# Antibody contacts on an SRPBCC family protein

A strand tryptophan, flanked by hydrophobic side chains and acidic patches, marks this site on an SRPBCC family protein from the Streptomyces aurantiacus group. The binder is an antibody Fv. None of these designs has been made or assayed; all structures and outcomes are computed.

Target sequence: MRVDQVFPHPPAKVWRALTEPRLLVQWQMQGAEAFRLEVLAFEPQRMPSLRWTDADPANSADWTVTWKVEQEGRGTRLFLVHEGFDPDDPAQLMARSIMDGGWRTHVMRALGHTMERI

Starting design: VH: QVQLVQSGAEVKKPGASVKVSCKASGYLYMLFAIHWVRQAPGQGLEWMGRIGLHSPHQKYAPRLQDRVTMTRDTSTSTVYMELSSLRSEDTAVYYCASLNVIGEYWGQGTTVTVSS VL: DVVMTQSPLSLPVTLGQPASISCKSSQSLLDDNGSRNLNWFQQRPGQSPRRLIYQASKRTPGVPDRFSGSGSGTDFTLKISRVEAEDVGVYYCLQEGKSHNLFGQGTRLEIK

Co-folded model of the target and the binder:
């Protein structure tokens, strides 16, 4: 799945909000702490890619979440790509819908609020 | 902070049913299986079952399979456990829990007392 | 059906001494990925349970290193290298699987 949002903030500020732990706690969805997060790739100021795994044997999340930070005018276009949902698993299709709502409405709004306060 | 908040204590007669609720405060809690575990007075923990996002991920302990039903309302982030045909040995504290290794949370417990 | 058997059921220990708790399963807990689906939980008096050990030997974050787990596919051990007053409680092994979970009977640890 793909989500993008334009922010009236320079890319360096958006990067800070994405990567500084004290800022991250302001925008990340509650429950994300239950996932194991592993950095797959890291391009400073431009792209982190993270593996999201759930260690509970009753669940089977193994997802890749990639952020991309791009200059757009005096602001930033922030991209998020979330991959790894098995299309043949009804529970993963429900998980994809839940994550879409979380990224699109909760996280992007909370990121905006976080950056207004920096 | 993520919290699992359970409904209040219940007193029931033998043969009745009880339905305990468990509400999660974290958005991503809709993704996780919620387990029910009970503990009779002075006894050990008994796993009762779990409910996931979809029916194939819903499993009950064989001992309780004929009497327990778990349901989920994702719009309210609430899970329910219903135990029917209550007996005095069902007197226990009932916990809901997320049993993830990282982000393990337990509800406060709900005391169910079955007495004539 | 998997059966989980703990021993001992009661374990009085002198403060500062080691403690050892056994858990045996009737079937191997080794999954297709080589992981051992055996966990150890602690329940202090009046508190909810908490996980100490997962995958037989890995400590949950924040658990002191005096706690260690070991074992094969059927025989597992929780060890406390030096028992402290705060370790009083009941210890449970838990088998976690895709189908069913099952707790052992519990081992009550007490200070002599």
């Amino acid at each position: 799945m793909r989500v993008d949002q334009v922010f009236p903030h320079p890319p360096a500020k958006v990067w800070r909000a994405l990567t500084e732990p004290r800022l991250l706690v302001q925008w990340q969805m509650q429950g994300a702490e239950a996932f194991r997060l592993e950095v797959l790739a890291f391009e400073p100021q431009r792209m982190p890619s993270l593996r999201w795994t759930d260690a509970d044997p009753a669940n089977s999340a193994d997802w890749t979440v990639t952020w991309k930070v791009e200059q757009e005018g005096r602001g930033t276009r922030l991209f998020l790509v979330h991959e790894g949902f098995d299309p043949d698993d009804p529970a993963q299709l429900m998980a994809r819908s839940i994550m879409d709502g979380g990224w699109r409405t909760h996280v992007m709004r909370a990121l905006g609020h976080t950056m207004e306060r920096i | 902070q993520v919290q699992l908040v359970q409904s209040g204590a219940e007193v029931k007669k033998p043969g009745a049913s009880v339905k305990v609720s468990c509400k999660a405060s974290g958005y991503l809690y809709m993704l996780f299986a919620i387990h029910w575990v009970r503990q009779a007075p002075g006894q050990g923990l008994e796993w009762m079952g779990r409910i996931g996002l979809h029916s194939p991920h819903q499993k009950y302990a064989p001992r309780l399979q004929d009497r327990v039903t778990m349901t989920r309302d994702t719009s309210t982030s609430t899970v329910y456990m219903e135990l029917s045909s209550l007996r005095s040995e069902d007197t226990a504290v009932y916990y809901c829990a997320s049993l993830n290794v990282i982000g393990e949370y337990w509800g406060q417990g709900t005391t169910v007392t079955v007495s004539s | 059906d998997v059966v989980m058997t703990q021993s001992p059921l009661s374990l009085p220990v002198t403060l500062g001494q080691p403690a050892s708790i056994s858990c045996k399963s009737s079937q191997s807990l080794l999954d297709d990925n080589g992981s051992r689906n055996l966990n150890w939980f602690q329940q202090r008096p009046g508190q909810s349970p908490r996980r100490l050990i997962y995958q037989a030997s890995k400590r949950t974050p924040g658990v002191p290193d005096r706690f260690s787990g070991s074992g094969s596919g059927t025989d597992f051990t929780l060890k406390i290298s030096r028992v402290e007053a705060e370790d009083v409680g009941v210890y449970y092994c838990l088998q976690e699987g895709k189908s069913h979970n099952l707790f052992g009977q519990g081992t009550r640890l007490e200070i002599k």

Binder residues carry H: (heavy) or L: (light) and are numbered sequentially along each chain, not by an antibody scheme. Unprefixed residues are the target's. Each trial modifies the best design so far and is compared with it; mutations carry forward only where stated.

## The heavy-chain loops and the hydrophobic patch

Trial 1 puts isoleucine in place of H:Leu28, tyrosine in place of H:Phe32 and glutamate in place of H:His54. Predicted affinity decreases sharply. Originally, the leucine lies against Met29 and Met99, the phenylalanine against Phe35, and the histidine against Pro90, Ala91 and Met94. The variant has no reliable pose, but added polarity plausibly suits these nonpolar surfaces poorly.

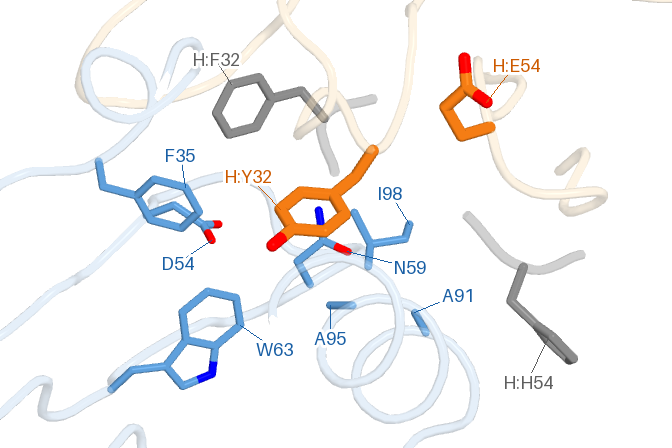
Tyrosine in place of H:Phe32 and glutamate in place of H:His54 near Phe35, Trp63 and Ala91, with old side chains gray, new ones orange and target residues blue. In every panel, a dashed line is a polar contact in that particular model; the discussion ignores those that don't recur across predictions.

Trial 2 tries glutamine in place of H:Arg50, valine in place of H:Leu53 and asparagine in place of H:Gly103. The design ranks lower, and its placement is uncertain. The shorter side chains may fail to reach Ala58, which the arginine touches, and Met94, Ala95 and Ile98, which the leucine covers.

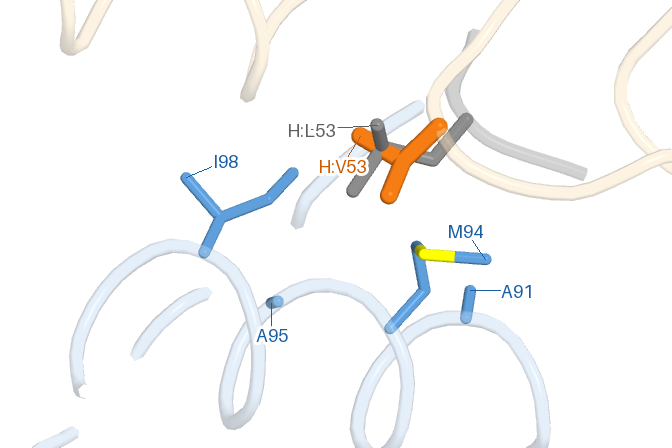
Valine in place of H:Leu53, with Met94, Ala95 and Ile98.

In trial 3, with tryptophan in place of both H:Tyr27 and H:His54 and leucine in place of H:Gly103, computed binding goes down steeply. The tyrosine fits against Met29 and hydrogen-bonds to the backbone of Ile98 and Gly102. Three larger residues may crowd the interface, though no dependable structure confirms this.

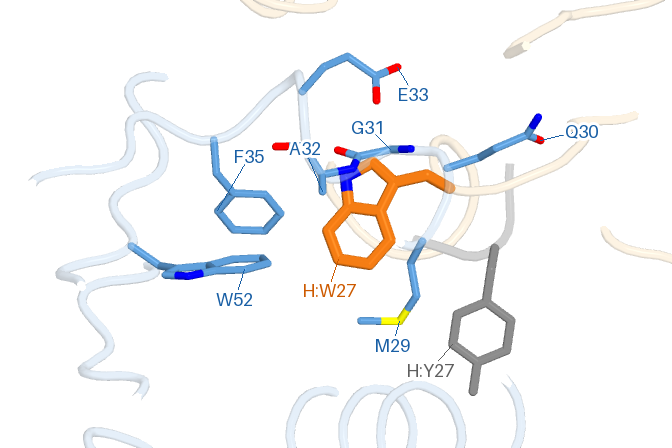
Tryptophan in place of H:Tyr27, overlaid on the earlier pose near Met29 and Gln30.

## CDR-H3, CDR-H1 and the acidic patches

Trial 4 introduces histidine in place of H:Asn100, methionine in place of H:Gly103 and aspartate in place of L:Glu96. The modelled interface improves. Histidine keeps the Ala34 contact, reaches Asp56 and hydrogen-bonds to Asp54. Methionine covers Gly31, Glu33 and Ala34, where glycine offers almost nothing, and the shorter aspartate no longer holds a negative charge close to Asp56. Any of these could help, and all carry forward.

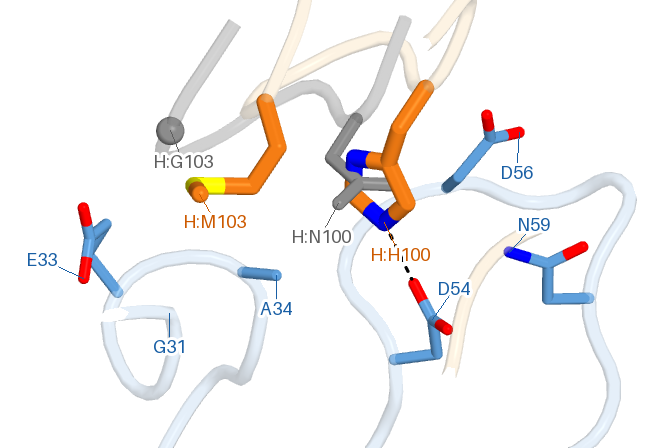
Histidine in place of H:Asn100 and methionine in place of H:Gly103, with Glu33, Ala34 and Asp54.

Trial 5 has phenylalanine in place of H:Tyr27, isoleucine in place of H:Leu99 and threonine in place of H:Val101. Predicted affinity increases, and all three are kept. Where valine rests against Asp56, threonine hydrogen-bonds to Asp54 and the Ala55 backbone, as its hydroxyl allows. Phenylalanine gives up tyrosine's hydrogen bonds but still meets Met29, Ile98 and Gly102; isoleucine, like leucine, only grazes Asp56. The binder also shifts, drawing H:Leu53 away from Met94 and Ala95, so the credit cannot be divided.

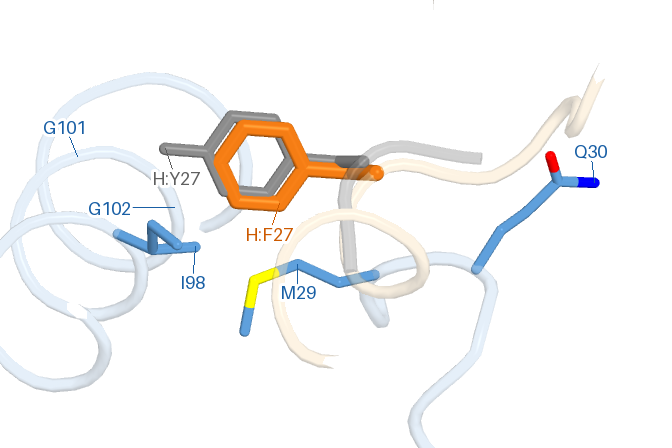
Phenylalanine in place of H:Tyr27, with Met29, Ile98 and Gly102.

Trial 6 sets phenylalanine in place of H:Tyr29, leucine in place of H:Thr101 and glycine in place of H:Tyr105. Computed binding is essentially unchanged. The threonine's hydrogen bonds disappear, as does that from H:Tyr105 to Glu33. New packing in a shifted pose, H:Phe29 on Gln30 and Gly31 and H:Leu101 on Asp56, may compensate.

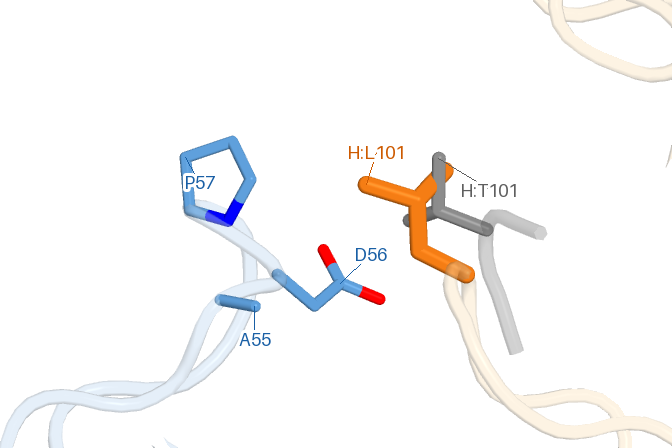
Leucine in place of H:Thr101 near Ala55 and Asp56, with the old binder overlaid on the new pose.

## Around CDR-H2

Trial 7 combines valine in place of H:Met30, glycine in place of H:Pro56 and lysine in place of H:His57, and ranks far lower. Valine retains the Ile98 contact, but lysine loses histidine's packing on Pro57 and Ala58, and H:Leu31 leaves Phe35. Exchanging rigid proline for flexible glycine may also loosen the loop.

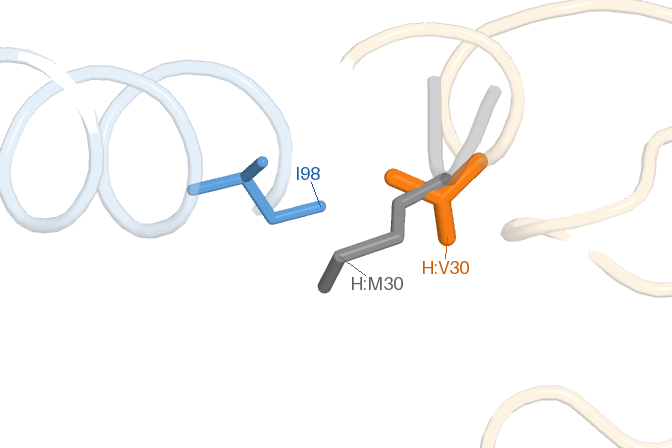
Valine in place of H:Met30, beside Ile98.

Trial 8 repeats lysine in place of H:His57, now with tyrosine in place of H:His54 and alanine in place of H:Ser55. Predicted affinity stays about level. The pose moves, and tyrosine's new contacts with Asn59 and Ala91 may offset those lost at Pro57 and Ala58. The lysine alone therefore seems unlikely to explain trial 7.

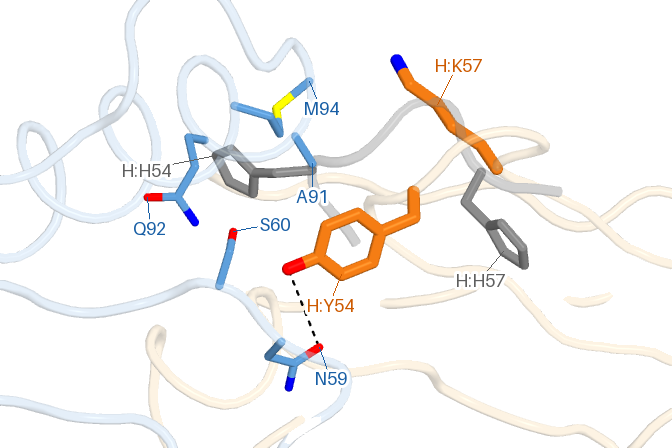
Tyrosine in place of H:His54 and lysine in place of H:His57 near Asn59, Ala91 and Met94, with the old binder overlaid on the new pose.

## CDR-H1 and the surrounding rim

Trial 9, with proline in place of H:Phe27, valine in place of H:Leu31 and serine in place of H:Phe32, is expected to reduce affinity greatly. The outgoing residues together cover Met29, Phe35, Ala95 and Ile98. No trustworthy pose emerges, but smaller replacements would probably bury less of this hydrophobic surface.

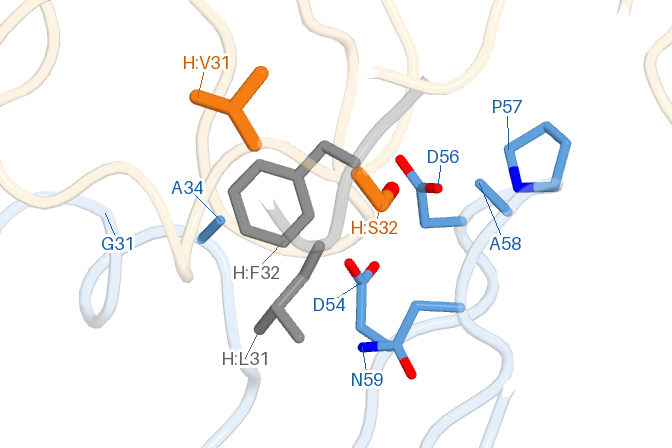
Valine in place of H:Leu31 and serine in place of H:Phe32, overlaid on the earlier pose near Ala34, Asp56 and Asn59.

Trial 10 uses proline in place of H:Leu28, tyrosine in place of H:Gly52 and phenylalanine in place of H:Tyr105. Computed binding goes far down, leaving the pose unresolved. Proline lacks an amide hydrogen and could disturb the leucine's backbone pairing with Gln30. Tyrosine may crowd Ala58, while phenylalanine lacks the hydroxyl for bonding to Glu33.

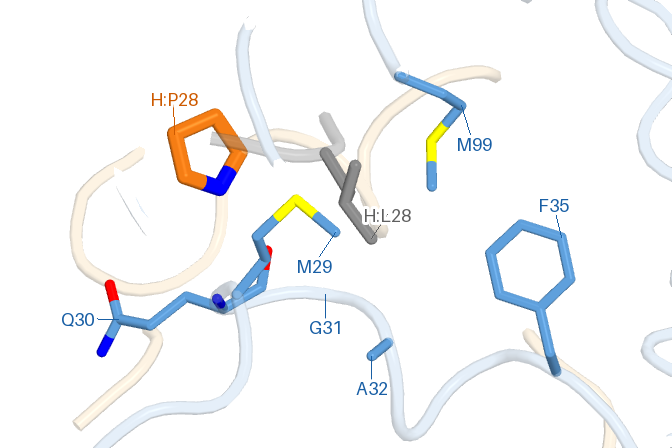
Proline in place of H:Leu28, overlaid on the earlier pose near Met29, Gln30 and Met99.

Trial 11 puts threonine in place of H:Gly26, tyrosine in place of H:Phe27 and arginine in place of H:His54. The modelled interface deteriorates markedly. Threonine bonds to the Gln30 backbone while H:Leu28 loses its own bond there, tyrosine trades Ile98 for His106, and arginine reaches Ala58. Trial 6 tolerates similar losses, so the contacts do not explain this drop.

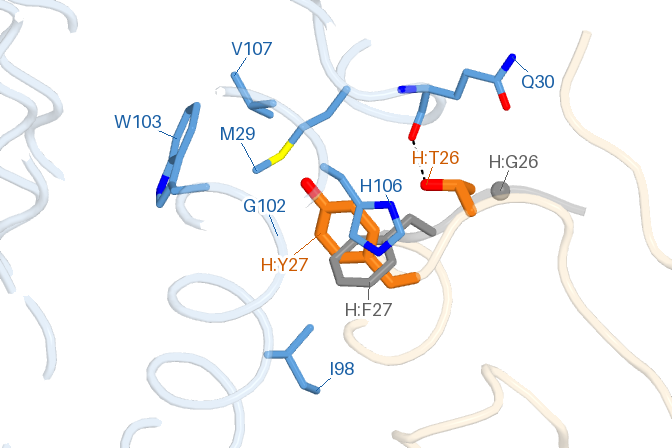
Tyrosine in place of H:Phe27 and threonine in place of H:Gly26, with Gln30, Ile98 and His106.

With isoleucine in place of H:Ser55, glutamate in place of H:Met103 and arginine in place of L:Lys58, trial 12 ranks much lower. The complex cannot be modelled reliably, but repulsion is a possible cause: glutamate would sit near Glu33, and arginine preserves a positive charge near Arg36.

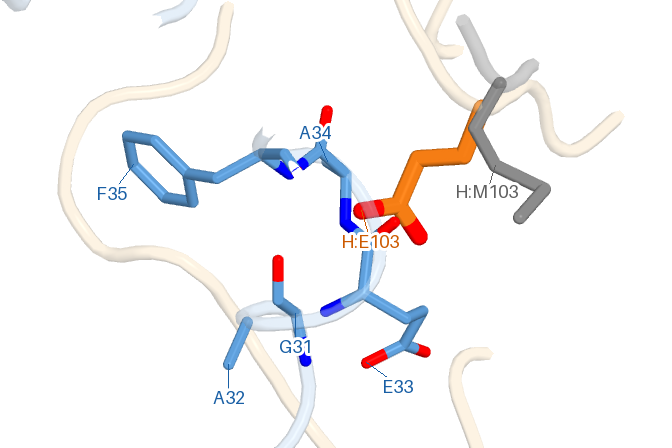
Glutamate in place of H:Met103, overlaid on the earlier pose near Glu33 and Ala34.

Trial 13 brings lysine in place of H:Leu28, alanine in place of H:Ser55 and arginine in place of H:Met103. Predicted affinity decreases substantially, with no settled pose. The serine and methionine only brush the target, so the likelier problem is a charge in the leucine's nonpolar niche by Met29 and Met99.

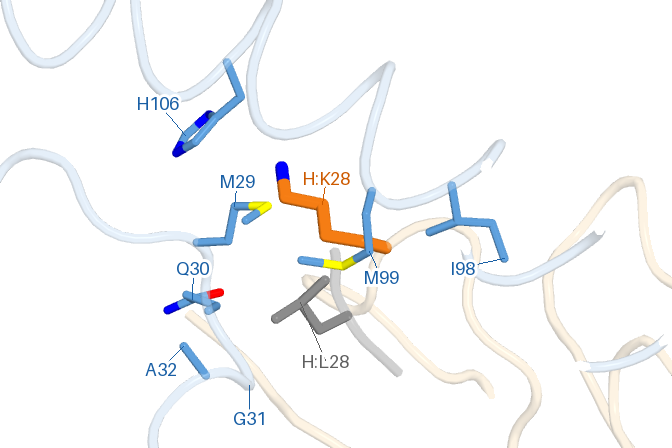
Lysine in place of H:Leu28, overlaid on the earlier pose near Met29 and Met99.

Trial 14 tests methionine in place of both H:Leu28 and H:Ile102, with arginine in place of H:Ala33. The modelled interface deteriorates severely. H:Met28 keeps most of leucine's packing, but H:Met102 loses Phe35 and Arg36, and arginine forfeits alanine's backbone bond to Asp56 and contact with Pro57. Its bulk may drive the accompanying shift in pose.

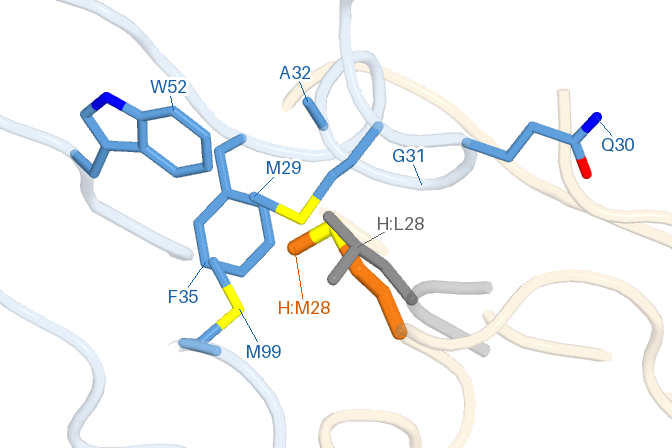
Methionine in place of H:Leu28, with Met29, Phe35 and Met99.

Trial 15 has phenylalanine in place of H:Leu28, arginine in place of H:Leu31 and leucine in place of H:Pro56. Computed binding goes down heavily, and the new contacts are uncertain. Arginine would bring charge among Phe35, Ala95 and Ile98, and phenylalanine may be too large for the space beside Met29.

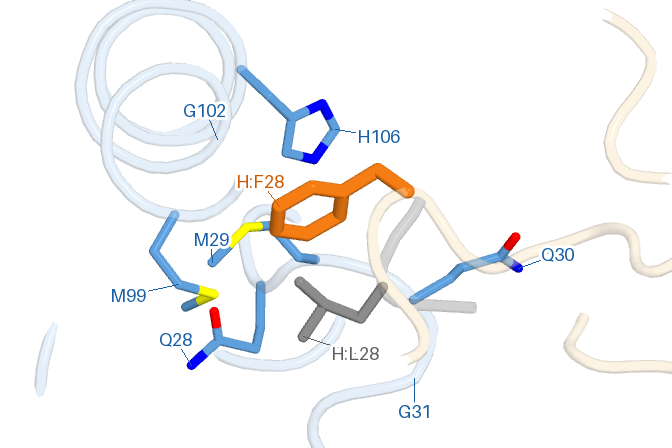
Phenylalanine in place of H:Leu28, overlaid on the earlier pose near Met29 and Met99.

## The light chain and the Asp56 loop

Trial 16 introduces asparagine in place of L:Lys58, alanine in place of L:Asp96 and tyrosine in place of L:Asn101. The set is expected to enhance affinity and is kept. Asparagine removes a positive charge near Arg36. The other two positions gain steady contacts: alanine touches Pro57, while tyrosine lies against Asp56 and Ala58, hydrogen-bonding to the former and to the latter's backbone. Reduced repulsion and added contact may both contribute.

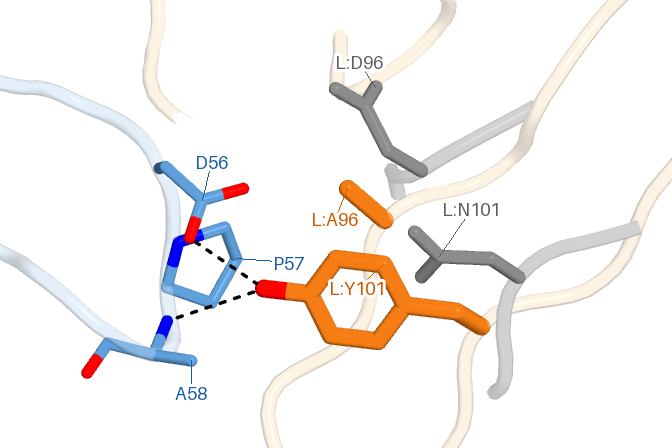
Tyrosine in place of L:Asn101 and alanine in place of L:Asp96, with Asp56, Pro57 and Ala58.

## The whole interface

The best design overall combines the mutations of trials 4, 5 and 16. It ranks far higher than the start, and its interface is predicted with confidence.

Final design: VH: QVQLVQSGAEVKKPGASVKVSCKASGFLYMLFAIHWVRQAPGQGLEWMGRIGLHSPHQKYAPRLQDRVTMTRDTSTSTVYMELSSLRSEDTAVYYCASIHTIMEYWGQGTTVTVSS VL: DVVMTQSPLSLPVTLGQPASISCKSSQSLLDDNGSRNLNWFQQRPGQSPRRLIYQASNRTPGVPDRFSGSGSGTDFTLKISRVEAEDVGVYYCLQAGKSHYLFGQGTRLEIK

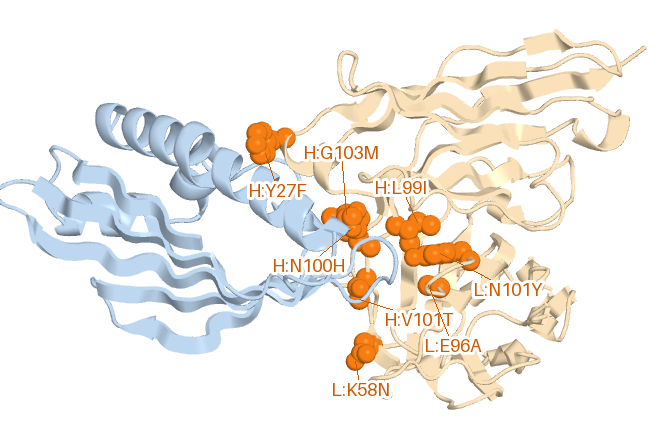
The final complex, with the target pale blue, the binder pale orange and side chains that differ from the start as orange spheres.

The predictions favor a hydrophobic CDR-H1: H:Phe27 and H:Leu28 against Met29, H:Leu31 against Phe35, Trp63 and Ile98, and H:Phe32 over Ala34 and Phe35. Around Asp54 and Asp56 they favor hydrogen-bonding side chains, namely H:His100, H:Thr101 and L:Tyr101, although a variant with leucine at H:101 ranks about equally. Nonpolar H:Ile102, H:Met103 and L:Ala96 extend the packing, while H:29, H:54, H:57 and H:105 accept some substitutions.

Because mutations always come in groups, these preferences are inferences. They argue against charge or proline in the CDR-H1 hydrophobic cluster, shrinking its side chains, adding bulk at H:Ala33 or H:Gly52, and placing like charges beside Glu33, Arg36 or Asp56.